# Designing a minibinder against an AsnC-type protein

The target is an HTH AsnC-type domain-containing protein from Pseudomonadota. The site of interest includes a β-strand, a neighboring helix and nearby loops.

Target sequence: MLKSALDSFDQSIIDILLIDSRTSLRAIGAEIGLTAPAVRDRILRMEDTGIIEGFSVRLNARALGFMLEAILNVEPLPGRLKEVEQILRDTPEVLECSVVTGNDCFVARFVLKDVGDLDRILEPLHNVARTKTSIVHRKPIPSRRPPF

Starting binder, 83 residues: GDDSDDRARDLRRILAAAIEVARHAARHGLRAKEFTVPLPAGGRTVRVDVHFDPEEDVWIAEFEHRGFDYTIPLDDRIVAALR

Predicted structure:
């Protein structure tokens, strides 16, 4: 796939920001050989074109007391797809959820403070879906940027 | 407690039993064991399979409870969560 408008400077800026987005424009420029205004203009362009979606914080769920992470596969019973979607949306422990092709299946990632929370979180799905909950053992490949 | 407390106690009971069965199976050189866990209310029981995953070096519990399927690694985090 051709990625128009991203050059090596753009890629370097993205890599620096992915490590620490609070890095100053001057510090970025010093590292890659651009002025601070030039770095700023490139960042603004990447935001304007949608390459950079925004800036936020990453949170450590374990430090917040969420000691476990789980993957939830949900297969709604016939006619229950919208009900299941709403239940998942209303469950704050669900951090992300996707619909995957085939059988209208939801795949959600969620966090727990203890194993006893599993039943409480799943209870609203009783009789409206089949579920499989897999507790994450380890993450050999952490989240990372796509190749570009 | 309320119904949610009873269900949470069921899961903790199931997993505590699974840990002990996995430890016993490991001591006897087994890589898998099927057993049942009695639950206090209504004379219900849960069938539990534990098996060893040699690639991840962990025992895994698989069971169905109240219509939900679970696959849970019996690792240090699960043991800690049962305290």
């Amino acid at each position: 796939m051709l990625k128009s408008a991203l050059d090596s400077f753009d890629q370097s800026i993205i890599d620096i920001l992915l490590i620490d987005s609070r890095t100053s424009l001057r510090a970025i420029g010093a590292e890659i050989g651009l002025t601070a205004p030039a770095v700023r203009d490139r960042i603004l362009r990447m935001e304007d074109t949608g390459i950079i979606e925004g800036f936020s914080v990453r949170l450590n769920a374990r430090a917040l007391g969420f000691m476990l992470e789980a993957i939830l596969n949900v297969e709604p019973l016939p006619g229950r797809l919208k009900e299941v979607e709403q239940i998942l949306r209303d469950t704050p422990e669900v951090l992300e959820c996707s619909v995957v092709t085939g059988n209208d299946c939801f795949v959600a990632r969620f966090v727990l403070k203890d194993v006893g929370d599993l039943d409480r979180i799943l209870e609203p799905l009783h009789n409206v879906a089949r579920t499989k909950t897999s507790i994450v053992h380890r993450k050999p490949i952490p989240s990372r940027r796509p190749p570009f | 407690g309320d119904d949610s407390d009873d269900r949470a106690r069921d899961l903790r009971r199931i997993l505590a039993a699974a840990i002990e069965v996995a430890r016993h199976a490991a001591r006897h050189g087994l890589r898998a064991k099927e057993f049942t866990v009695p639950l206090p209310a209504g004379g219900r029981t849960v069938r539990v399979d534990v098996h060893f995953d040699p690639e991840e070096d962990v025992w895994i519990a698989e069971f169905e409870h109240r219509g939900f399927d679970y696959t849970i690694p019996l690792d240090d985090r699960i043991v800690a969560a049962l305290r």

None of these binders has been made or assayed, so all structures and outcomes are computed. Each mutant derives from the best design so far, the incumbent, which changes only when beaten.

## 1. Arg66Ala

One would expect Arg66Ala to bind more weakly than the starting design. Neither can be placed reliably on the target, so contacts cannot explain the cost of trimming this loop residue.

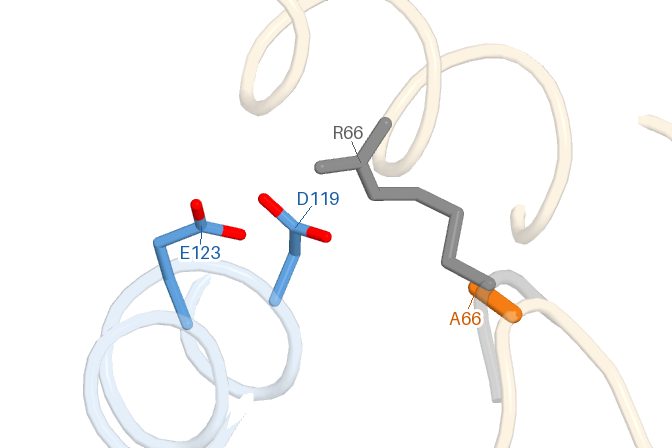
Arg66Ala with target Asp119 and Glu123, showing the old side chain in gray, the new in orange and target residues in blue. In every panel, a dashed line is a polar contact in that particular model; the description keeps to bonds found in a majority of the models.

## 2. Arg77Asn

Arg77Asn likely favors complex formation and becomes the incumbent. The binder now adopts a credible position, with Asn77, in helix 2, grazing target Arg62 and Leu68. Removing a positive charge near Arg62 may relieve repulsion.

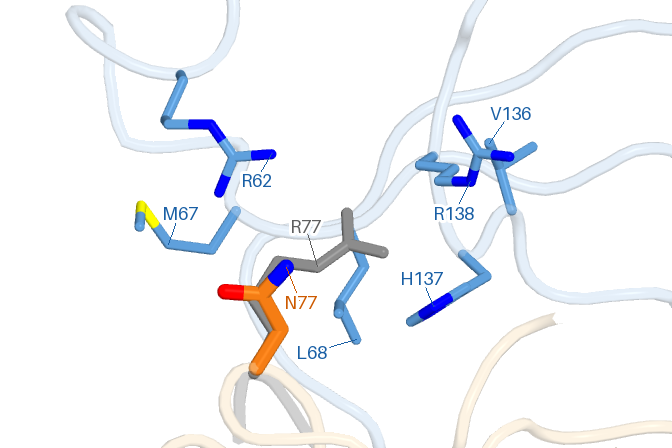
Arg77Asn with target Arg62, Met67 and Leu68.

## 3. Asp75Gln

In the model, Asp75Gln renders the binder far less sticky toward the target. The loop aspartate rests against target His137 and hydrogen-bonds to it. With glutamine, no dependable complex emerges, perhaps because a longer, neutral side chain cannot reproduce that interaction.

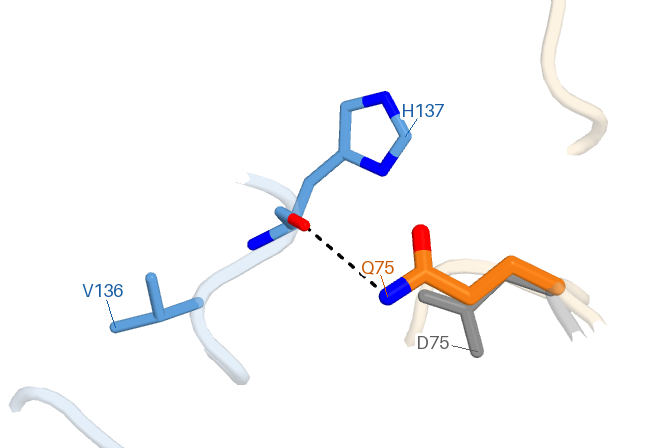
Asp75Gln with target Val136 and His137.

## 4. Ile72Val

The Ile72Val mutant should bind about as tightly as the incumbent, which stays. Either side chain on strand 4 lies against target Ile135, so the extra methyl group seems dispensable. Binder Arg66 gains a salt bridge to target Asp119, without evident benefit.

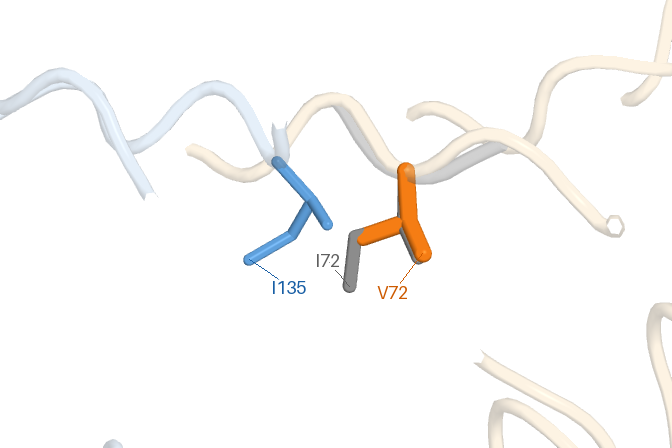
Ile72Val with target Ile135.

## 5. Glu56Lys

Glu56Lys likely disfavors complex formation strongly. The loop glutamate touches target His137 and forms a salt bridge with Arg138, whereas the mutant has no reliable placement. Charge reversal presumably turns attraction into repulsion.

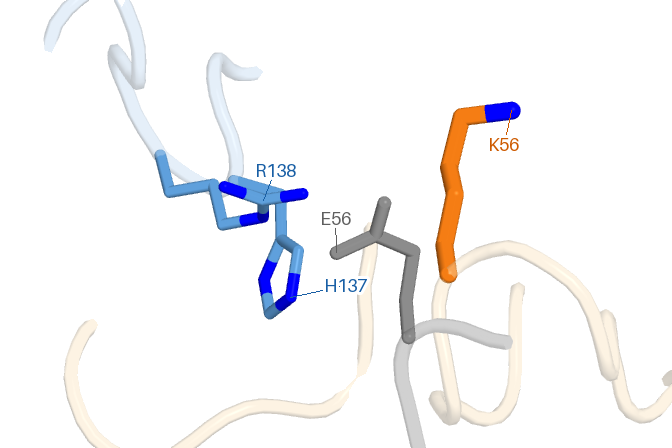
Glu56Lys with target His137 and Arg138.

## 6. Tyr70His/Pro73Tyr

Tyr70His/Pro73Tyr is predicted to make the binder much less sticky. On strand 4, Tyr70 covers target Leu118, Leu122 and Thr133, while Pro73 fits against Ile135 and His137. The mutant's placement is uncertain. Histidine may cover the leucines poorly, or tyrosine may crowd the proline's site; the two effects cannot be separated.

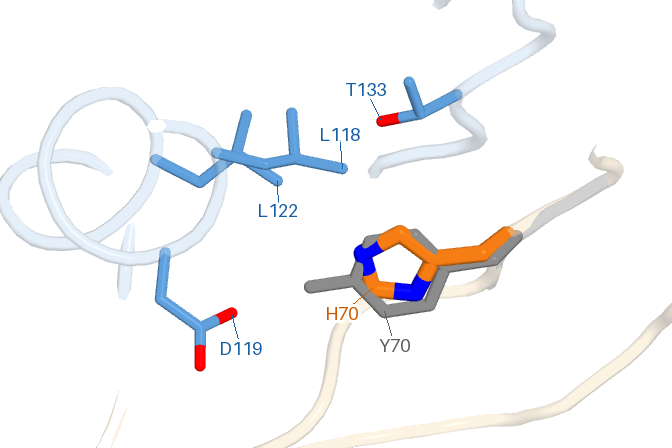
Tyr70His with target Leu118, Leu122 and Thr133.

## 7. Phe68Thr/Asn77Glu

One would expect Phe68Thr/Asn77Glu to bind more weakly. In the incumbent, Phe68 of strand 4 nestles against target Leu122, His126 and Thr131, and Asn77 makes only glancing contact. No convincing complex remains after mutation. Losing the aromatic ring is a plausible cause, but the new charge may also contribute.

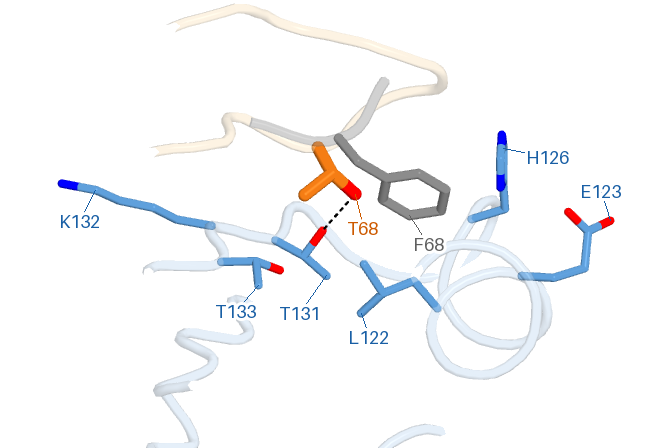
Phe68Thr with target Leu122, His126 and Thr131.

## 8. Arg7Glu

Arg7Glu likely leaves complex formation about unchanged and is not retained. Arg7, in helix 1, forms salt bridges with target Asp119 and Glu123. Glutamate still touches Asp119 but brings like charges together. Such tolerance is surprising and suggests that Arg7's bridges offer little net gain.

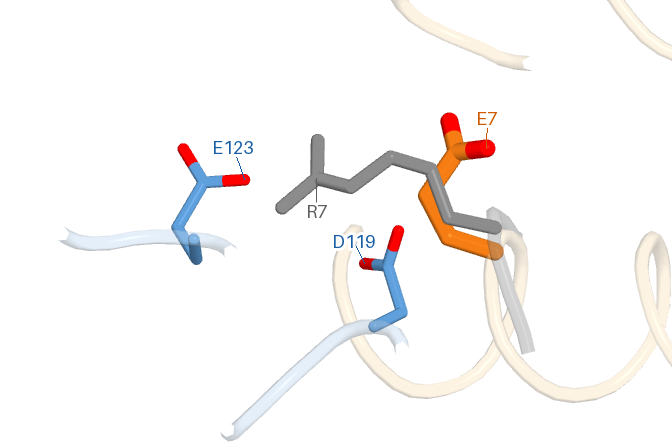
Arg7Glu with target Asp119 and Glu123.

## 9. Asp69Thr

In the model, Asp69Thr leaves the binder about as sticky as before, and the incumbent stands. Both residues touch target Lys132 and pair with Thr131 and Thr133 through backbone hydrogen bonds, which need no particular side chain. A new contact between binder Phe68 and target Leu125 brings no clear advantage.

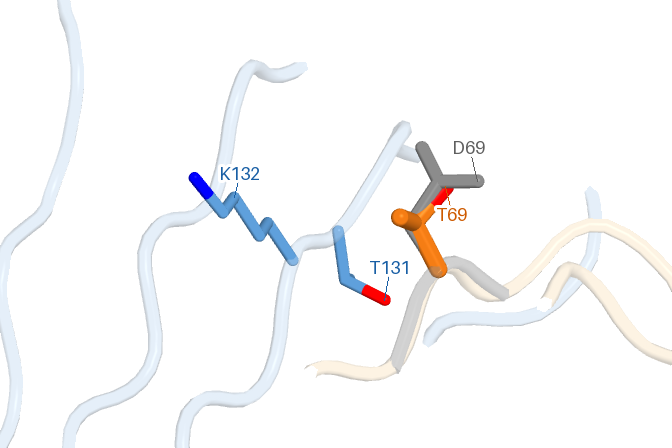
Asp69Thr with target Thr131 and Lys132.

## 10. Arg7Asn/Ile72Val

Arg7Asn/Ile72Val is expected to bind more tightly, and both mutations carry forward. Asn7 replaces the arginine's salt bridges with a hydrogen bond to target Asp119, while Val72 keeps the Ile135 contact. Binder Arg66 now bridges to Asp119 and Glu123 and makes a backbone hydrogen bond to His126.

Removing Arg7 may free this acidic patch for Arg66. Ile72Val alone was neutral, which points toward Asn7, although the pair may act together.

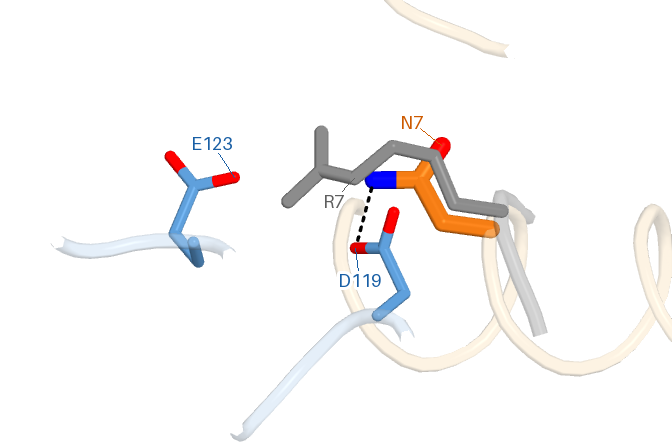
Arg7Asn with target Asp119 and Glu123.

## 11. Thr71Ser

Thr71Ser likely favors complex formation and joins the incumbent. This strand 4 position retains its backbone hydrogen bonds to target Thr133 and Ile135 and adds contact with Ser134. Shedding a methyl group may let the strands sit more snugly.

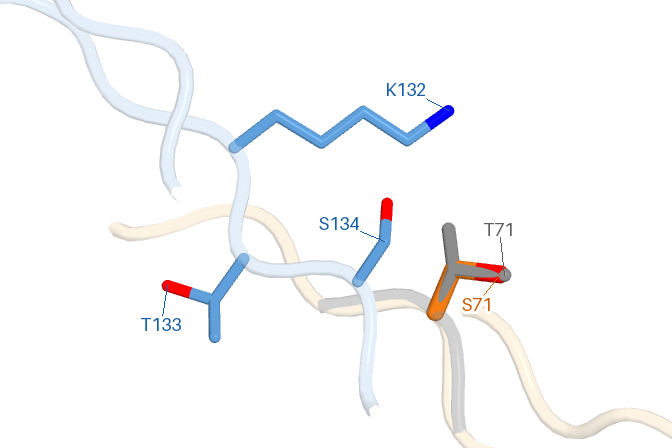
Thr71Ser with target Thr133 and Ser134.

## 12. Ala81Asn

Ala81Asn is predicted to make the binder stickier and is retained. Alanine, in helix 2, only brushes target Leu68, Asp114 and Val115. Asparagine settles against Leu68 and Asp114 and hydrogen-bonds to the backbone of Lys113 and Val115. Binder Asn77 also gains a bond to the backbone of target Met67. The neutral amide appears well suited to these accessible peptide groups.

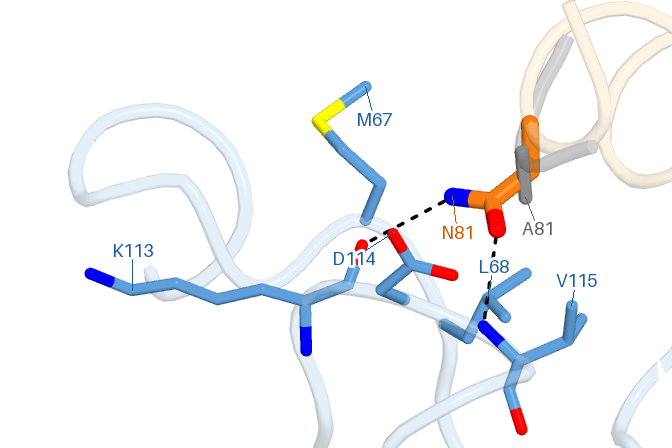
Ala81Asn with target Leu68, Lys113, Asp114 and Val115.

## 13. Arg66Ala/Asn81Glu

One would expect Arg66Ala/Asn81Glu to bind far more weakly. Ala66 loses the salt bridges to target Asp119 and Glu123 and merely skims His126. Glu81 keeps the Val115 hydrogen bond but loses Lys113 and Leu68, and puts negative charge beside Asp114. Binder Leu11 and Asn77 also lose their contacts with target Asp119 and Met67, respectively. Both mutations look electrostatically unfavorable, but their shares are unknown.

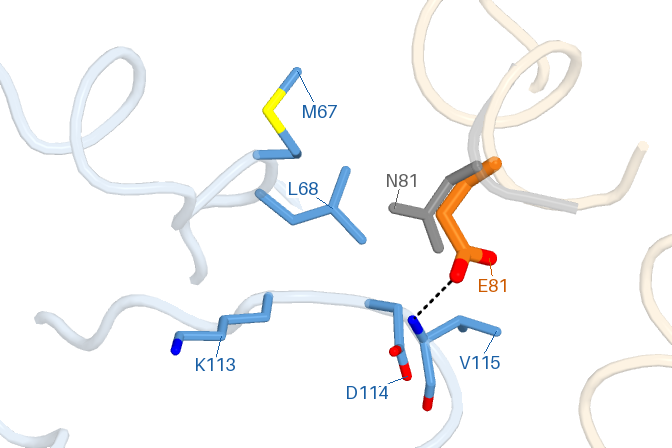
Asn81Glu with target Lys113, Asp114 and Val115.

## 14. Asp75Phe

Asp75Phe likely disfavors complex formation by a wide margin. The ring abandons target His137 for Leu68. Binder Ile78 gains contact with target Val115, but Asn77 loses its bond to Met67, and Asn81 separates from Leu68 and Lys113. The new hydrophobic contacts apparently cannot replace these polar anchors.

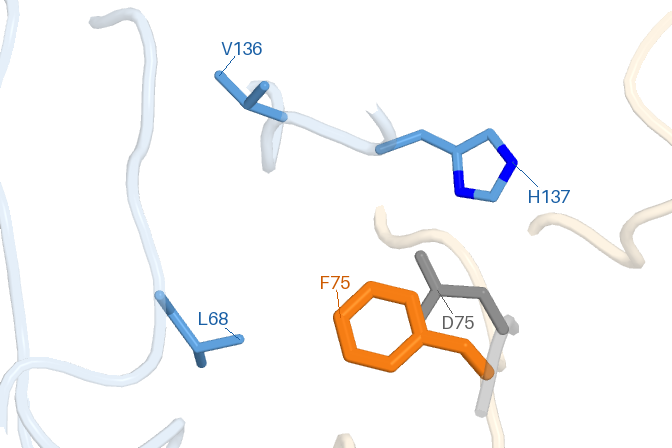
Asp75Phe with target Leu68 and His137.

## 15. Leu15Trp

In the model, Leu15Trp renders the binder much less sticky. Leucine, in helix 1, touches target Val115; tryptophan also reaches Leu68 and Leu118. Binder Phe68 gains contact with target Thr131, but Leu11 and Arg66 no longer pack against Asp119. The bulky indole may wedge the neighboring surfaces out of alignment.

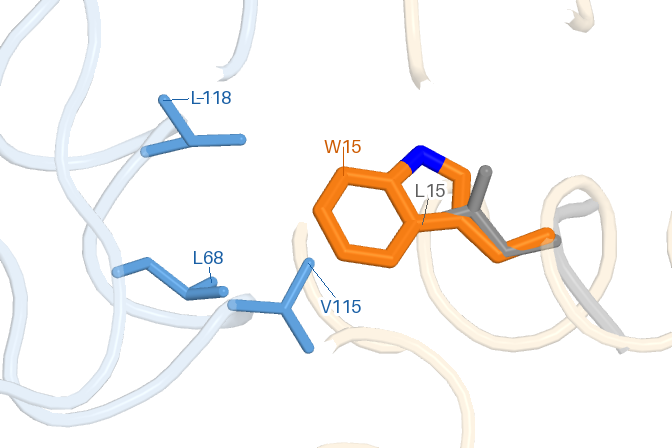
Leu15Trp with target Leu68, Val115 and Leu118.

## 16. Asp69Glu

The Asp69Glu mutant should bind about as tightly as the incumbent, so aspartate stays. The backbone bonds to target Thr131 and Thr133 persist, as does the Lys132 contact. As with threonine, the main chain seems to do the work.

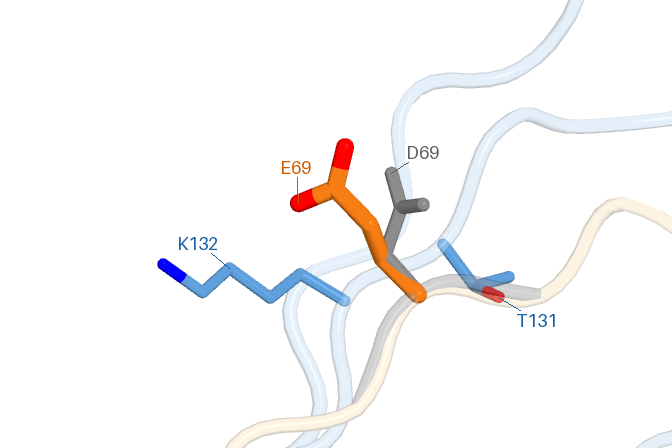
Asp69Glu with target Thr131 and Lys132.

## 17. Asp75His

Asp75His likely disfavors complex formation sharply. Aspartate hydrogen-bonds to target His137, but the histidine mutant finds no trustworthy position. Glutamine, phenylalanine and histidine all fare badly here, suggesting a need for aspartate's small size, its charge or both.

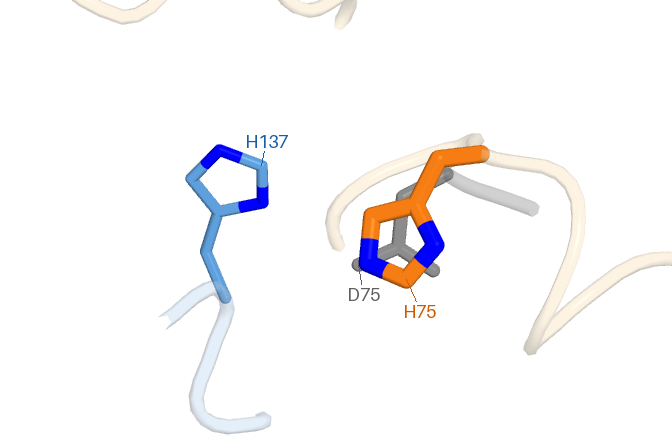
Asp75His with target His137.

## What the target wants from a binder

The best design is mutant 12, carrying Arg7Asn/Thr71Ser/Ile72Val/Arg77Asn/Ala81Asn. It is predicted to bind far better than the starting design, through a confidently modelled interface.

Final sequence: GDDSDDNARDLRRILAAAIEVARHAARHGLRAKEFTVPLPAGGRTVRVDVHFDPEEDVWIAEFEHRGFDYSVPLDDNIVANLR

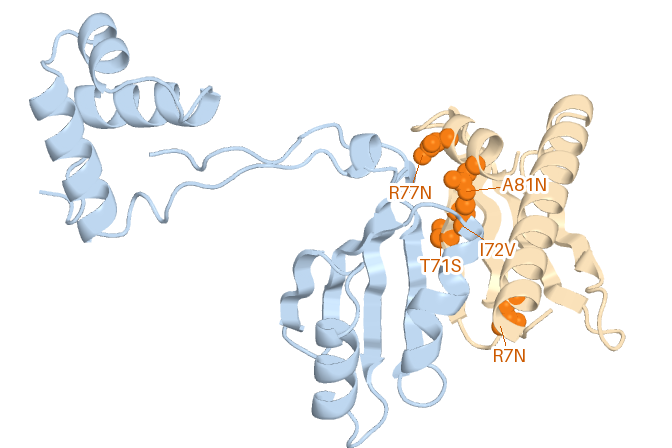
The final complex, with the target in pale blue, the binder in pale orange and side chains that differ from the start as orange spheres.

The predictions favor a binder strand that pairs with the target from Thr131 to Ile135 through the backbones of binder residues 69 and 71. Position 69 accepts aspartate, glutamate or threonine, while 71 prefers serine to threonine. Binder Phe68 and Tyr70 cover the hydrophobic patch around target Leu122, and Val72 and Pro73 rest against Ile135. Isoleucine also serves at 72; the other three were changed only in double mutants, so their individual importance is less certain.

Around this core, the predictions favor specific polar partners: binder Asp75 for target His137, Glu56 for Arg138, and Arg66, supported by Asn7, for Asp119 and Glu123. Asparagines at binder positions 77 and 81 engage the target backbone, and a moderately sized leucine at 15 suits target Val115.

The changes to avoid are replacing Asp75, reversing the charge at 56 and adding bulk at 15. Stripping away Arg66 or the strand's aromatic rings also looks risky, as does placing an acid beside target Asp114. Additional contacts appear to help only when the surrounding interface stays intact.